Student: The target is a putative quinol monooxygenase from Sphingomonadaceae. The site mixes greasy and charged side chains across helices and strands, so how does a nanobody cover the greasy parts without stranding polar groups away from water?

The target sequence is: MPDLQHGSIATLIEFTVDVARLDEFLAYMAEVAPGTRSFAGNLGFWTYADPENPAHVVHHVAWDSLASQLRYMEWRESTGVFDMIRSFIIEGPQLTYWQLTDIY

The starting nanobody, numbered sequentially rather than by an antibody scheme, is: QVQLVESGGGLVQAGGSLRLSCAASGFTLNRILVYWYRQAPGKEREWVAAINTNSGLTEYADSVKGRFTISRDNAKNTVYLQMNSLKPEDTAVYYCYVYDFRKYWGQGTQVTVSA

Here is the predicted structure of the unmutated complex.
């Protein structure tokens, strides 16, 4: 289990994909998500879908530090993966950035 | 319409200081990541500093650590880069950058550090 600590950070990314391409999107995510989870400093990657609209999703990514997140984002932009993901999106994305303060 | 406008650049002697500002319109800078990048003549654009405007967490490139400070004033929708102990190798166009899965760049502000 990844060690979440005070100072760990999370990104929540909410968006809707083109429903006609949802199966293609999910296949693409299955291909690229392992690279996210194996990237240095990753503490987890979870995906959620609206039960009433499976094309409406949230991705939740946790990092041990801001530096790790920044290196990851630069890598994904440079490899074109984020460009491909953007091509599926018809609404959003909405990104928010959070810092873990306590574990209860 | 999202706009990022940098200001505060100029000519300064080595050892001097400058404070850059990045003001946003059409977009709120709180609760996001804001970056400074720079591009020196003949070089690729390089990352300088980042701030999470919600938490105040910051990170710096090794080349500027201890000399540069990134900060925010969320009430003014503005992020700053305080640059101290400037060196000729800091000469570059400095860009404010906001990543909201779409890339938003400012126009840049020139910083020139003379020997």
């Amino acid at each position: 289990m990844p060690d979440l600590q005070h100072g760990s950070i999370a990104t929540l990314i909410e968006f809707t994909v083109d429903v006609a391409r949802l199966d293609e999107f999910l296949a693409y995510m299955a291909e690229v998500a392992p690279g996210t989870r194996s990237f240095a400093g990753n503490l987890g990657f979870w995906t959620y879908a609206d039960p009433e609209n499976p094309a409406h999703v949230v991705h939740h990514v946790a990092w041990d530090s801001l530096a790790s997140q920044l290196r990851y984002m630069e890598w994904r932009e440079s490899t074109g993966v984020f460009d491909m993901i953007r091509s599926f999106i018809i609404e959003g994305p909405q990104l928010t950035y959070w810092q873990l303060t306590d574990i209860y | 319409q999202v706009q990022l406008v940098e200001s505060g650049g100029g000519l300064v002697q080595a050892g001097g200081s400058l404070r850059l500002s990045c003001a946003a319109s059409g977009f709120t800078l709180n609760r996001i990541l804001v970056y400074w990048y720079r591009q020196a003549p003949g070089k690729e654009r390089e990352w300088v500093a980042a701030i999470n405007t919600n938490s105040g967490l910051t990170e710096y490139a090794d080349s500027v650590k201890g000399r540069f400070t990134i900060s925010r004033d969320n009430a003014k929708n503005t992020v700053y880069l305080q640059m101290n102990s400037l060196k000729p190798e800091d000469t570059a166009v400095y860009y404010c950058y906001v990543y909201d899965f779409r890339k938003y760049w400012g126009q840049g502000t020139q910083v020139t550090v003379s020997a």

Tutor: Each round is compared with the incumbent, the best design so far. All structures and binding effects here are computed, with nothing measured at the bench.

Student: Take R31G+Y99E. Binder Arg31, in CDR1, rests on target Trp98. Binder Tyr99, in CDR3, meets target Met73, Phe82 and Leu95 and hydrogen-bonds to Glu77 and, through backbone, Tyr97. Does the pair disrupt association?

Tutor: Yes, association is predicted to suffer, and no reliable pose emerges. Glutamate probably sits badly among hydrophobic residues and beside target Glu77, though the glycine may contribute.

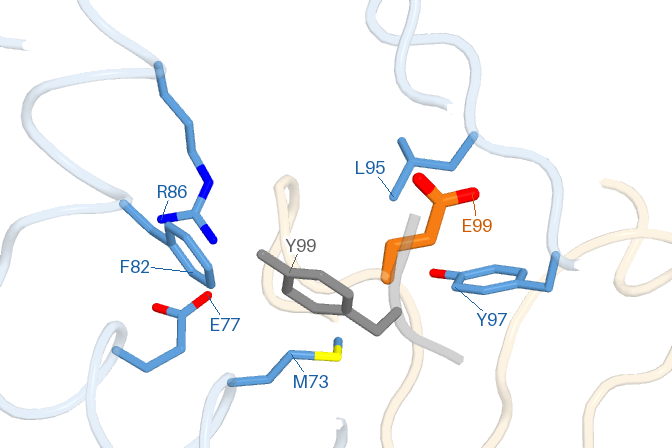
Y99E near target Met73, Glu77 and Phe82, with the old side chain gray, the new one orange and target residues blue. In every panel, a dashed line is a polar contact in that particular model; a bond that most other predictions lack is treated as absent in the text.

Student: Binder Glu59, in CDR2, lies against target Leu66 and Ala67. With E59R, is binding tightened or loosened?

Tutor: Loosened, by the look of the prediction, and the binder's placement becomes uncertain. Perhaps a positive charge is unwelcome near the start of this helix, where exposed backbone NH groups favor acids.

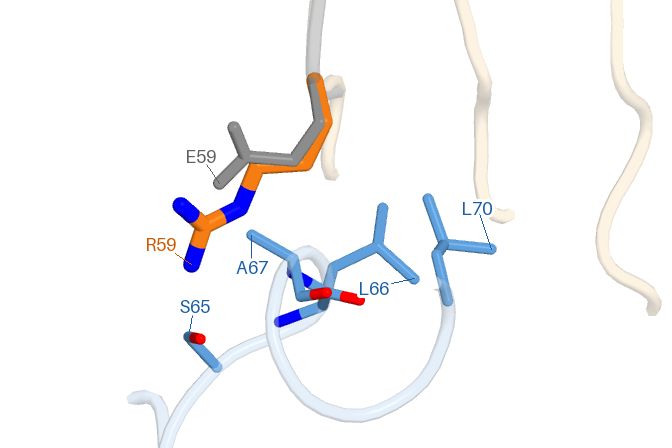
E59R laid onto the earlier pose, beside target Ser65, Leu66 and Ala67.

Student: Binder Tyr35, in CDR1, contacts target Leu70, while Leu57, in CDR2, grazes target Ile9, Leu66 and Gln99. True or false: Y35L+L57F would boost affinity.

Tutor: False; predicted affinity stays about level. Leu35 keeps target Leu70, Phe57 leans on target Gln99, and binder Arg31 reaches target Thr96, yet the added contact brings no evident benefit.

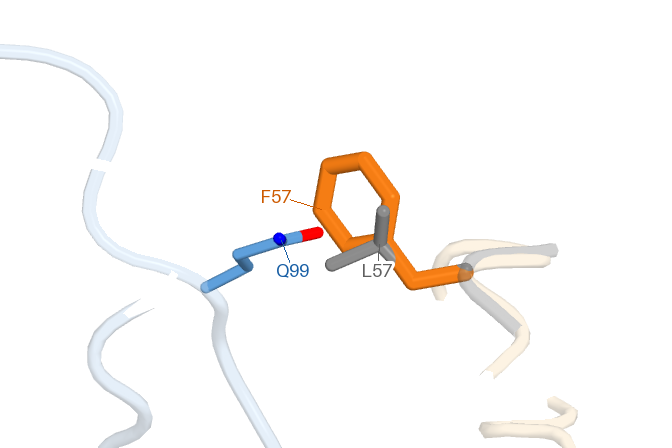
L57F beside target Gln99, with the old binder laid onto the new pose.

Student: In CDR1, Ile32 brushes target Tyr97, and Leu33 sits against target Leu66 and Tyr97. Does I32T+L33F disrupt association?

Tutor: No, modelled association is essentially unaffected. Both replacements keep their predecessors' partners, so the ring apparently does the same hydrophobic job as leucine.

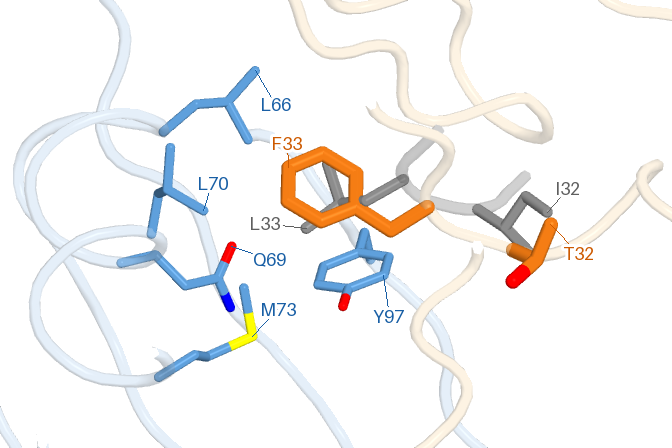
I32T+L33F near target Leu66, Leu70 and Tyr97.

Student: Binder Glu59 adjoins target Leu66 and Ala67. Phe101, in CDR3, nestles among target Phe82, Ile85, Arg86, Ile89, Pro93 and Leu95, with a backbone hydrogen bond to Arg86. With E59A+F101P, is binding tightened or loosened?

Tutor: Loosened, the prediction suggests, with no trustworthy pose. Proline probably underfills that hydrophobic patch and constrains the loop, but losing the glutamate could also matter.

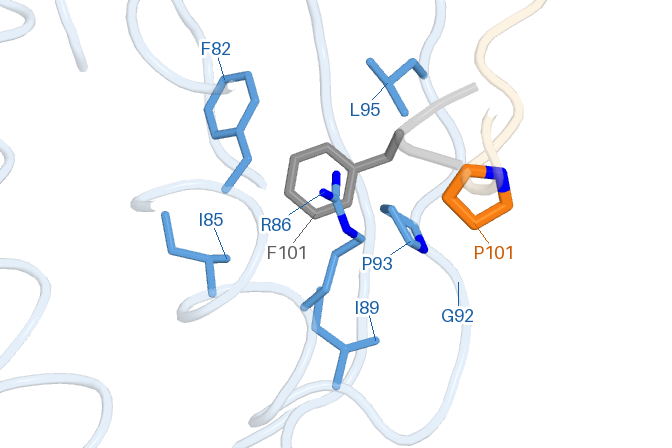
F101P among target Phe82, Ile85, Arg86 and Leu95.

Student: Arg102, in CDR3, only skims target Pro93. True or false: R102S would boost affinity.

Tutor: False; computed affinity hardly moves. Serine just grazes target Arg86, suggesting a peripheral position.

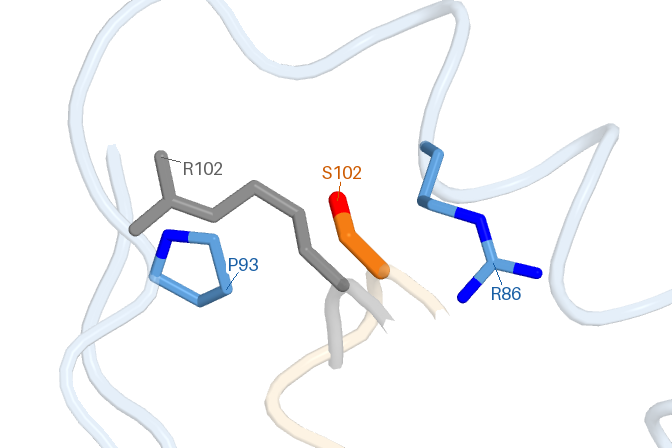
R102S near target Arg86 and Pro93.

Student: Binder Leu57 lightly touches target Ile9, Leu66 and Gln99. Does L57G disrupt association?

Tutor: No, predicted association is about the same, although the pose becomes doubtful. Leucine may contribute little here. The starting design remains the incumbent.

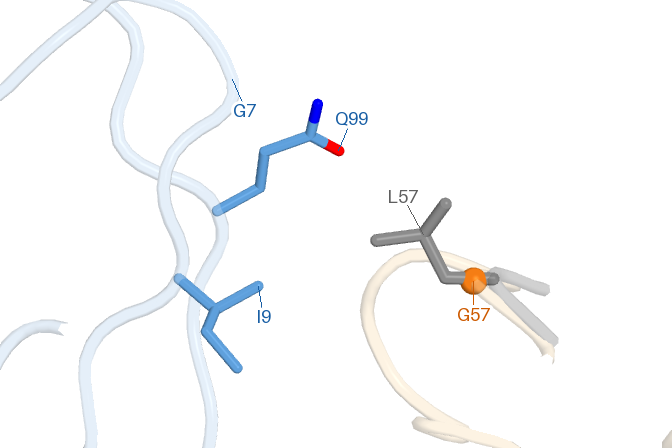
L57G near target Gly7, Ile9 and Gln99.

Student: Binder Tyr35 rests on target Leu70, and Asn52, in CDR2, scarcely reaches target Tyr97. With Y35F+N52L, is binding tightened or loosened?

Tutor: Greatly tightened in the prediction, making this the incumbent. Phe35 retains target Leu70, and Leu52 settles against target Tyr97. Binder Leu33 also gains target Met73, and binder Asn54 hydrogen-bonds to the target's Tyr97 backbone. Leucine plausibly covers the aromatic ring better than asparagine, but neither edit is tested alone.

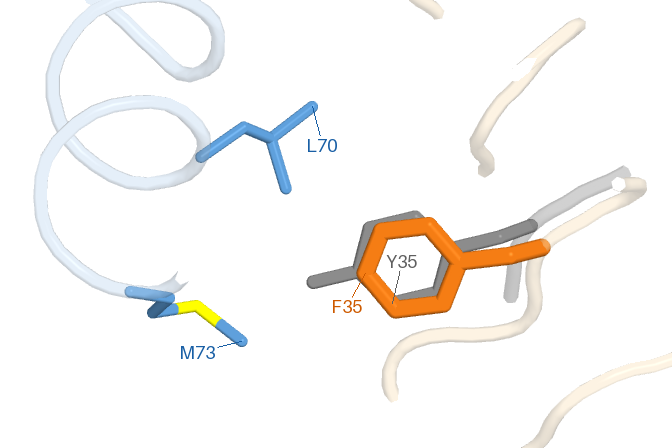
Y35F beside target Leu70 and Met73.

Student: Now binder Phe35 touches target Leu70, while binder Tyr99 meets target Met73 and Phe82 and hydrogen-bonds to Glu77. True or false: F35W+Y99V would boost affinity.

Tutor: False; expected affinity goes down. Trp35 spans target Leu70, Met73 and Glu74, and binder Lys103 gains a salt bridge to target Asp83. But Val99 keeps only target Met73, and binder Asn54 loses its hydrogen bond. Losing tyrosine's reach and hydroxyl may outweigh the gains.

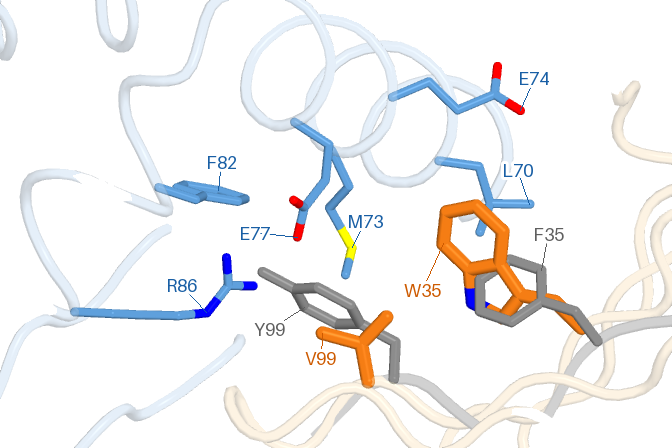
F35W+Y99V near target Leu70, Met73, Glu74 and Glu77.

Student: In the incumbent, Arg31 merely brushes target Tyr97, while Leu33 contacts target Leu66, Leu70, Met73 and Tyr97. Does R31N+L33V disrupt association?

Tutor: No, association is predicted to improve, and both edits are kept. Asn31 lies against target Thr96 and Trp98 and makes a backbone-to-backbone hydrogen bond with Tyr97. Val33 retains target Leu66 and Tyr97, and framework Tyr37 gains a hydrogen bond to target Glu74. Smaller side chains may let CDR1 lie closer along the strand.

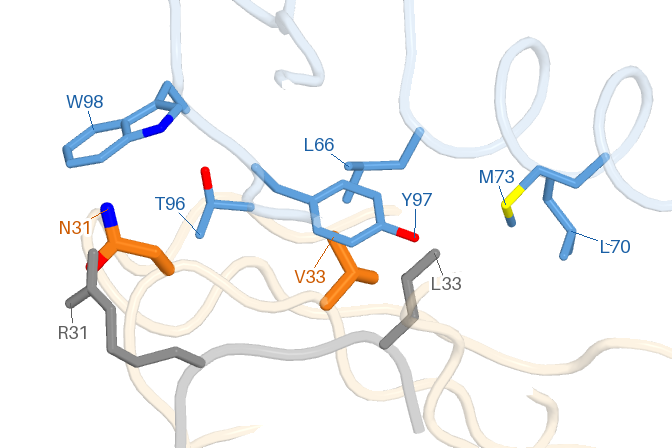
R31N+L33V beside target Leu66, Thr96, Tyr97 and Trp98.

Student: Ser55, in CDR2, touches and hydrogen-bonds to target Gln99. With S55N, is binding tightened or loosened?

Tutor: Seemingly neither, as modelled. Asparagine keeps the hydrogen bond, while binder Leu52 loses contact with target Gln99. Either small polar residue appears to serve.

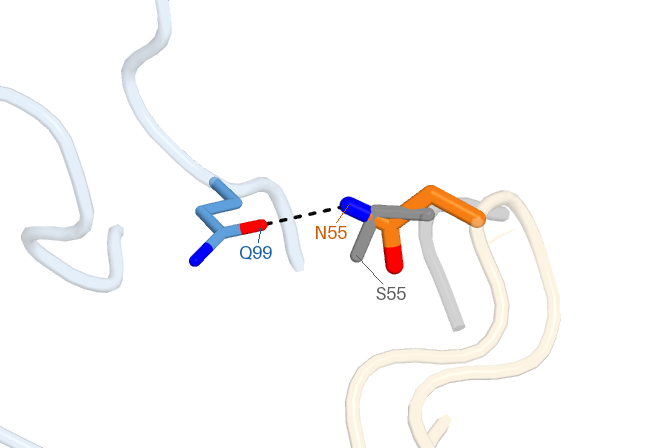
S55N beside target Gln99.

Student: In CDR2, Ala50 contacts target Leu66, and Asn54 now skims target Tyr97 and Trp98. True or false: A50W+N54Y would boost affinity.

Tutor: False; predicted affinity falls sharply. Trp50 still meets target Leu66, but Tyr54 finds no stable partner. Binder Tyr37 loses target Leu70 and Glu74, and binder Trp47 loses target Ala67. The added bulk may push the framework off the helix.

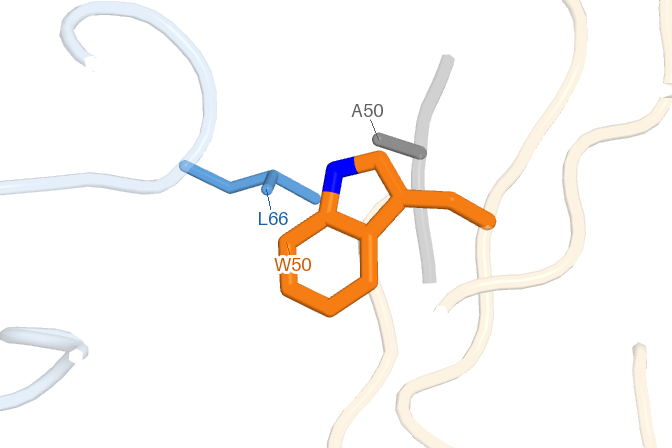
A50W beside target Leu66.

Student: Asp100, in CDR3, grazes target Pro93 and Leu95. Does D100Y disrupt association?

Tutor: Yes, computed association weakens. Tyrosine lies on target Leu95 and hydrogen-bonds to its backbone, but binder Asn31 loses its backbone bond to target Tyr97, and binder Phe101 loses target Phe82. Binder Arg102 also approaches the like-charged target Arg86. The local gain seems to cost better contacts elsewhere.

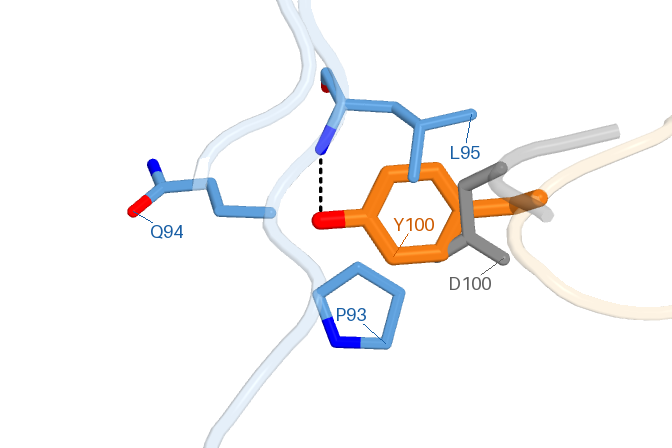
D100Y near target Pro93, Gln94 and Leu95.

Student: Binder Ala50 touches target Leu66. Binder Tyr99 meets target Met73, Phe82 and Leu95, with hydrogen bonds to Glu77 and Tyr97. With A50V+Y99V, is binding tightened or loosened?

Tutor: Much loosened, by prediction, with no dependable pose to inspect. Every replacement of Tyr99 so far accompanies a loss, which points to the tyrosine, though always with a second edit present.

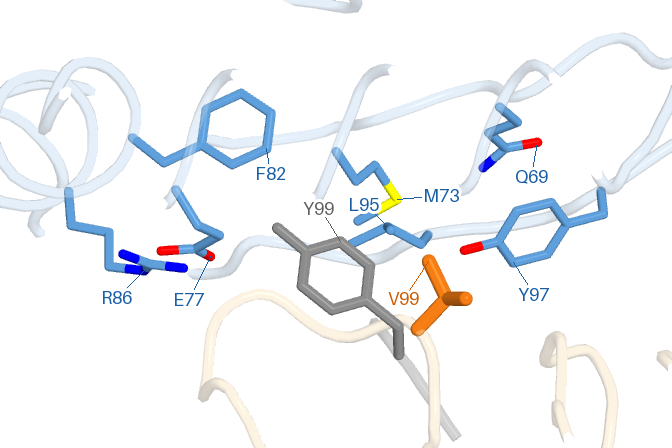
Y99V among target Met73, Glu77, Phe82 and Leu95.

Student: Binder Leu57 now rests against target Gly7, Leu66 and Gln99. True or false: L57H would boost affinity.

Tutor: True, predicted affinity goes up, and this becomes the incumbent. Histidine contacts target Leu66 and Gln99 and hydrogen-bonds to the latter. That bond may be what leucine, phenylalanine and glycine lack, although the last two appear in an earlier background.

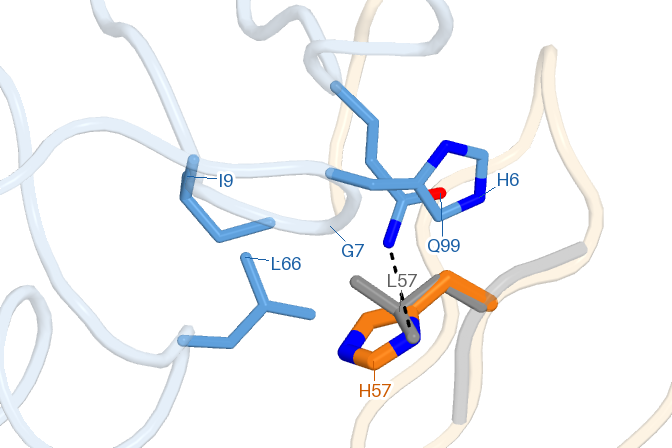
L57H near target Gly7, Leu66 and Gln99.

Student: Binder Ile32 hardly reaches target Tyr97, and binder Phe35 sits on target Leu70. Does I32L+F35H disrupt association?

Tutor: No, modelled association is promoted, and both edits are kept. Leu32 presses against target Tyr97, and His35 retains target Leu70. Binder Asn54 regains its bond to the target's Tyr97 backbone, though some framework packing is lost. A closer fit along the strand may explain it, but the credit cannot be divided.

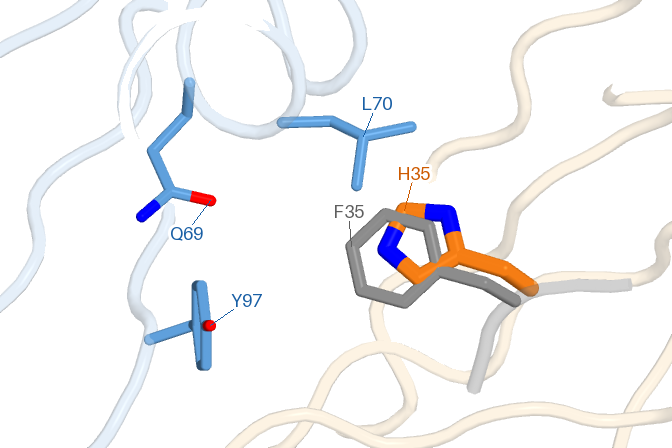
F35H near target Gln69, Leu70 and Tyr97.

Student: Which design comes out best overall?

Tutor: The one carrying R31N+I32L+L33V+Y35H+N52L+L57H. It is predicted to bind far better than the start, with a confidently modelled interface.

Its sequence is: QVQLVESGGGLVQAGGSLRLSCAASGFTLNNLVVHWYRQAPGKEREWVAAILTNSGHTEYADSVKGRFTISRDNAKNTVYLQMNSLKPEDTAVYYCYVYDFRKYWGQGTQVTVSA

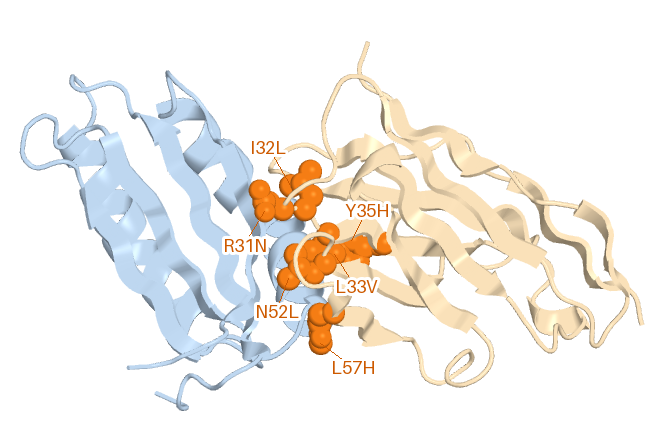
The final complex, with the target pale blue, the binder pale orange and side chains that differ from the start as orange spheres.

Student: So what does this target want from a binder?

Tutor: The predictions favor two aromatics in CDR3: Tyr99, covering target Met73 and Phe82 while bonding to Glu77, and Phe101, against the hydrophobic patch around target Ile85. Along the target strand from Thr96 to Gln99, they favor binder Asn31 with its backbone pairing, aliphatic side chains at 32, 33 and 52, and hydrogen-bonding ones at 54, 55 and 57. Among the gains, only His57 is isolated by a single edit.

Facing the helix, they favor histidine or phenylalanine at binder position 35 on target Leu70, framework Tyr37 bonding to target Glu74, and binder Glu59 bonding to the backbone of target Leu66 and Ala67. In the binder, they argue against arginine at 59 and tyrosine at 100 and, on the weaker evidence of paired edits, against enlarging 50 and 54 or giving up either CDR3 aromatic.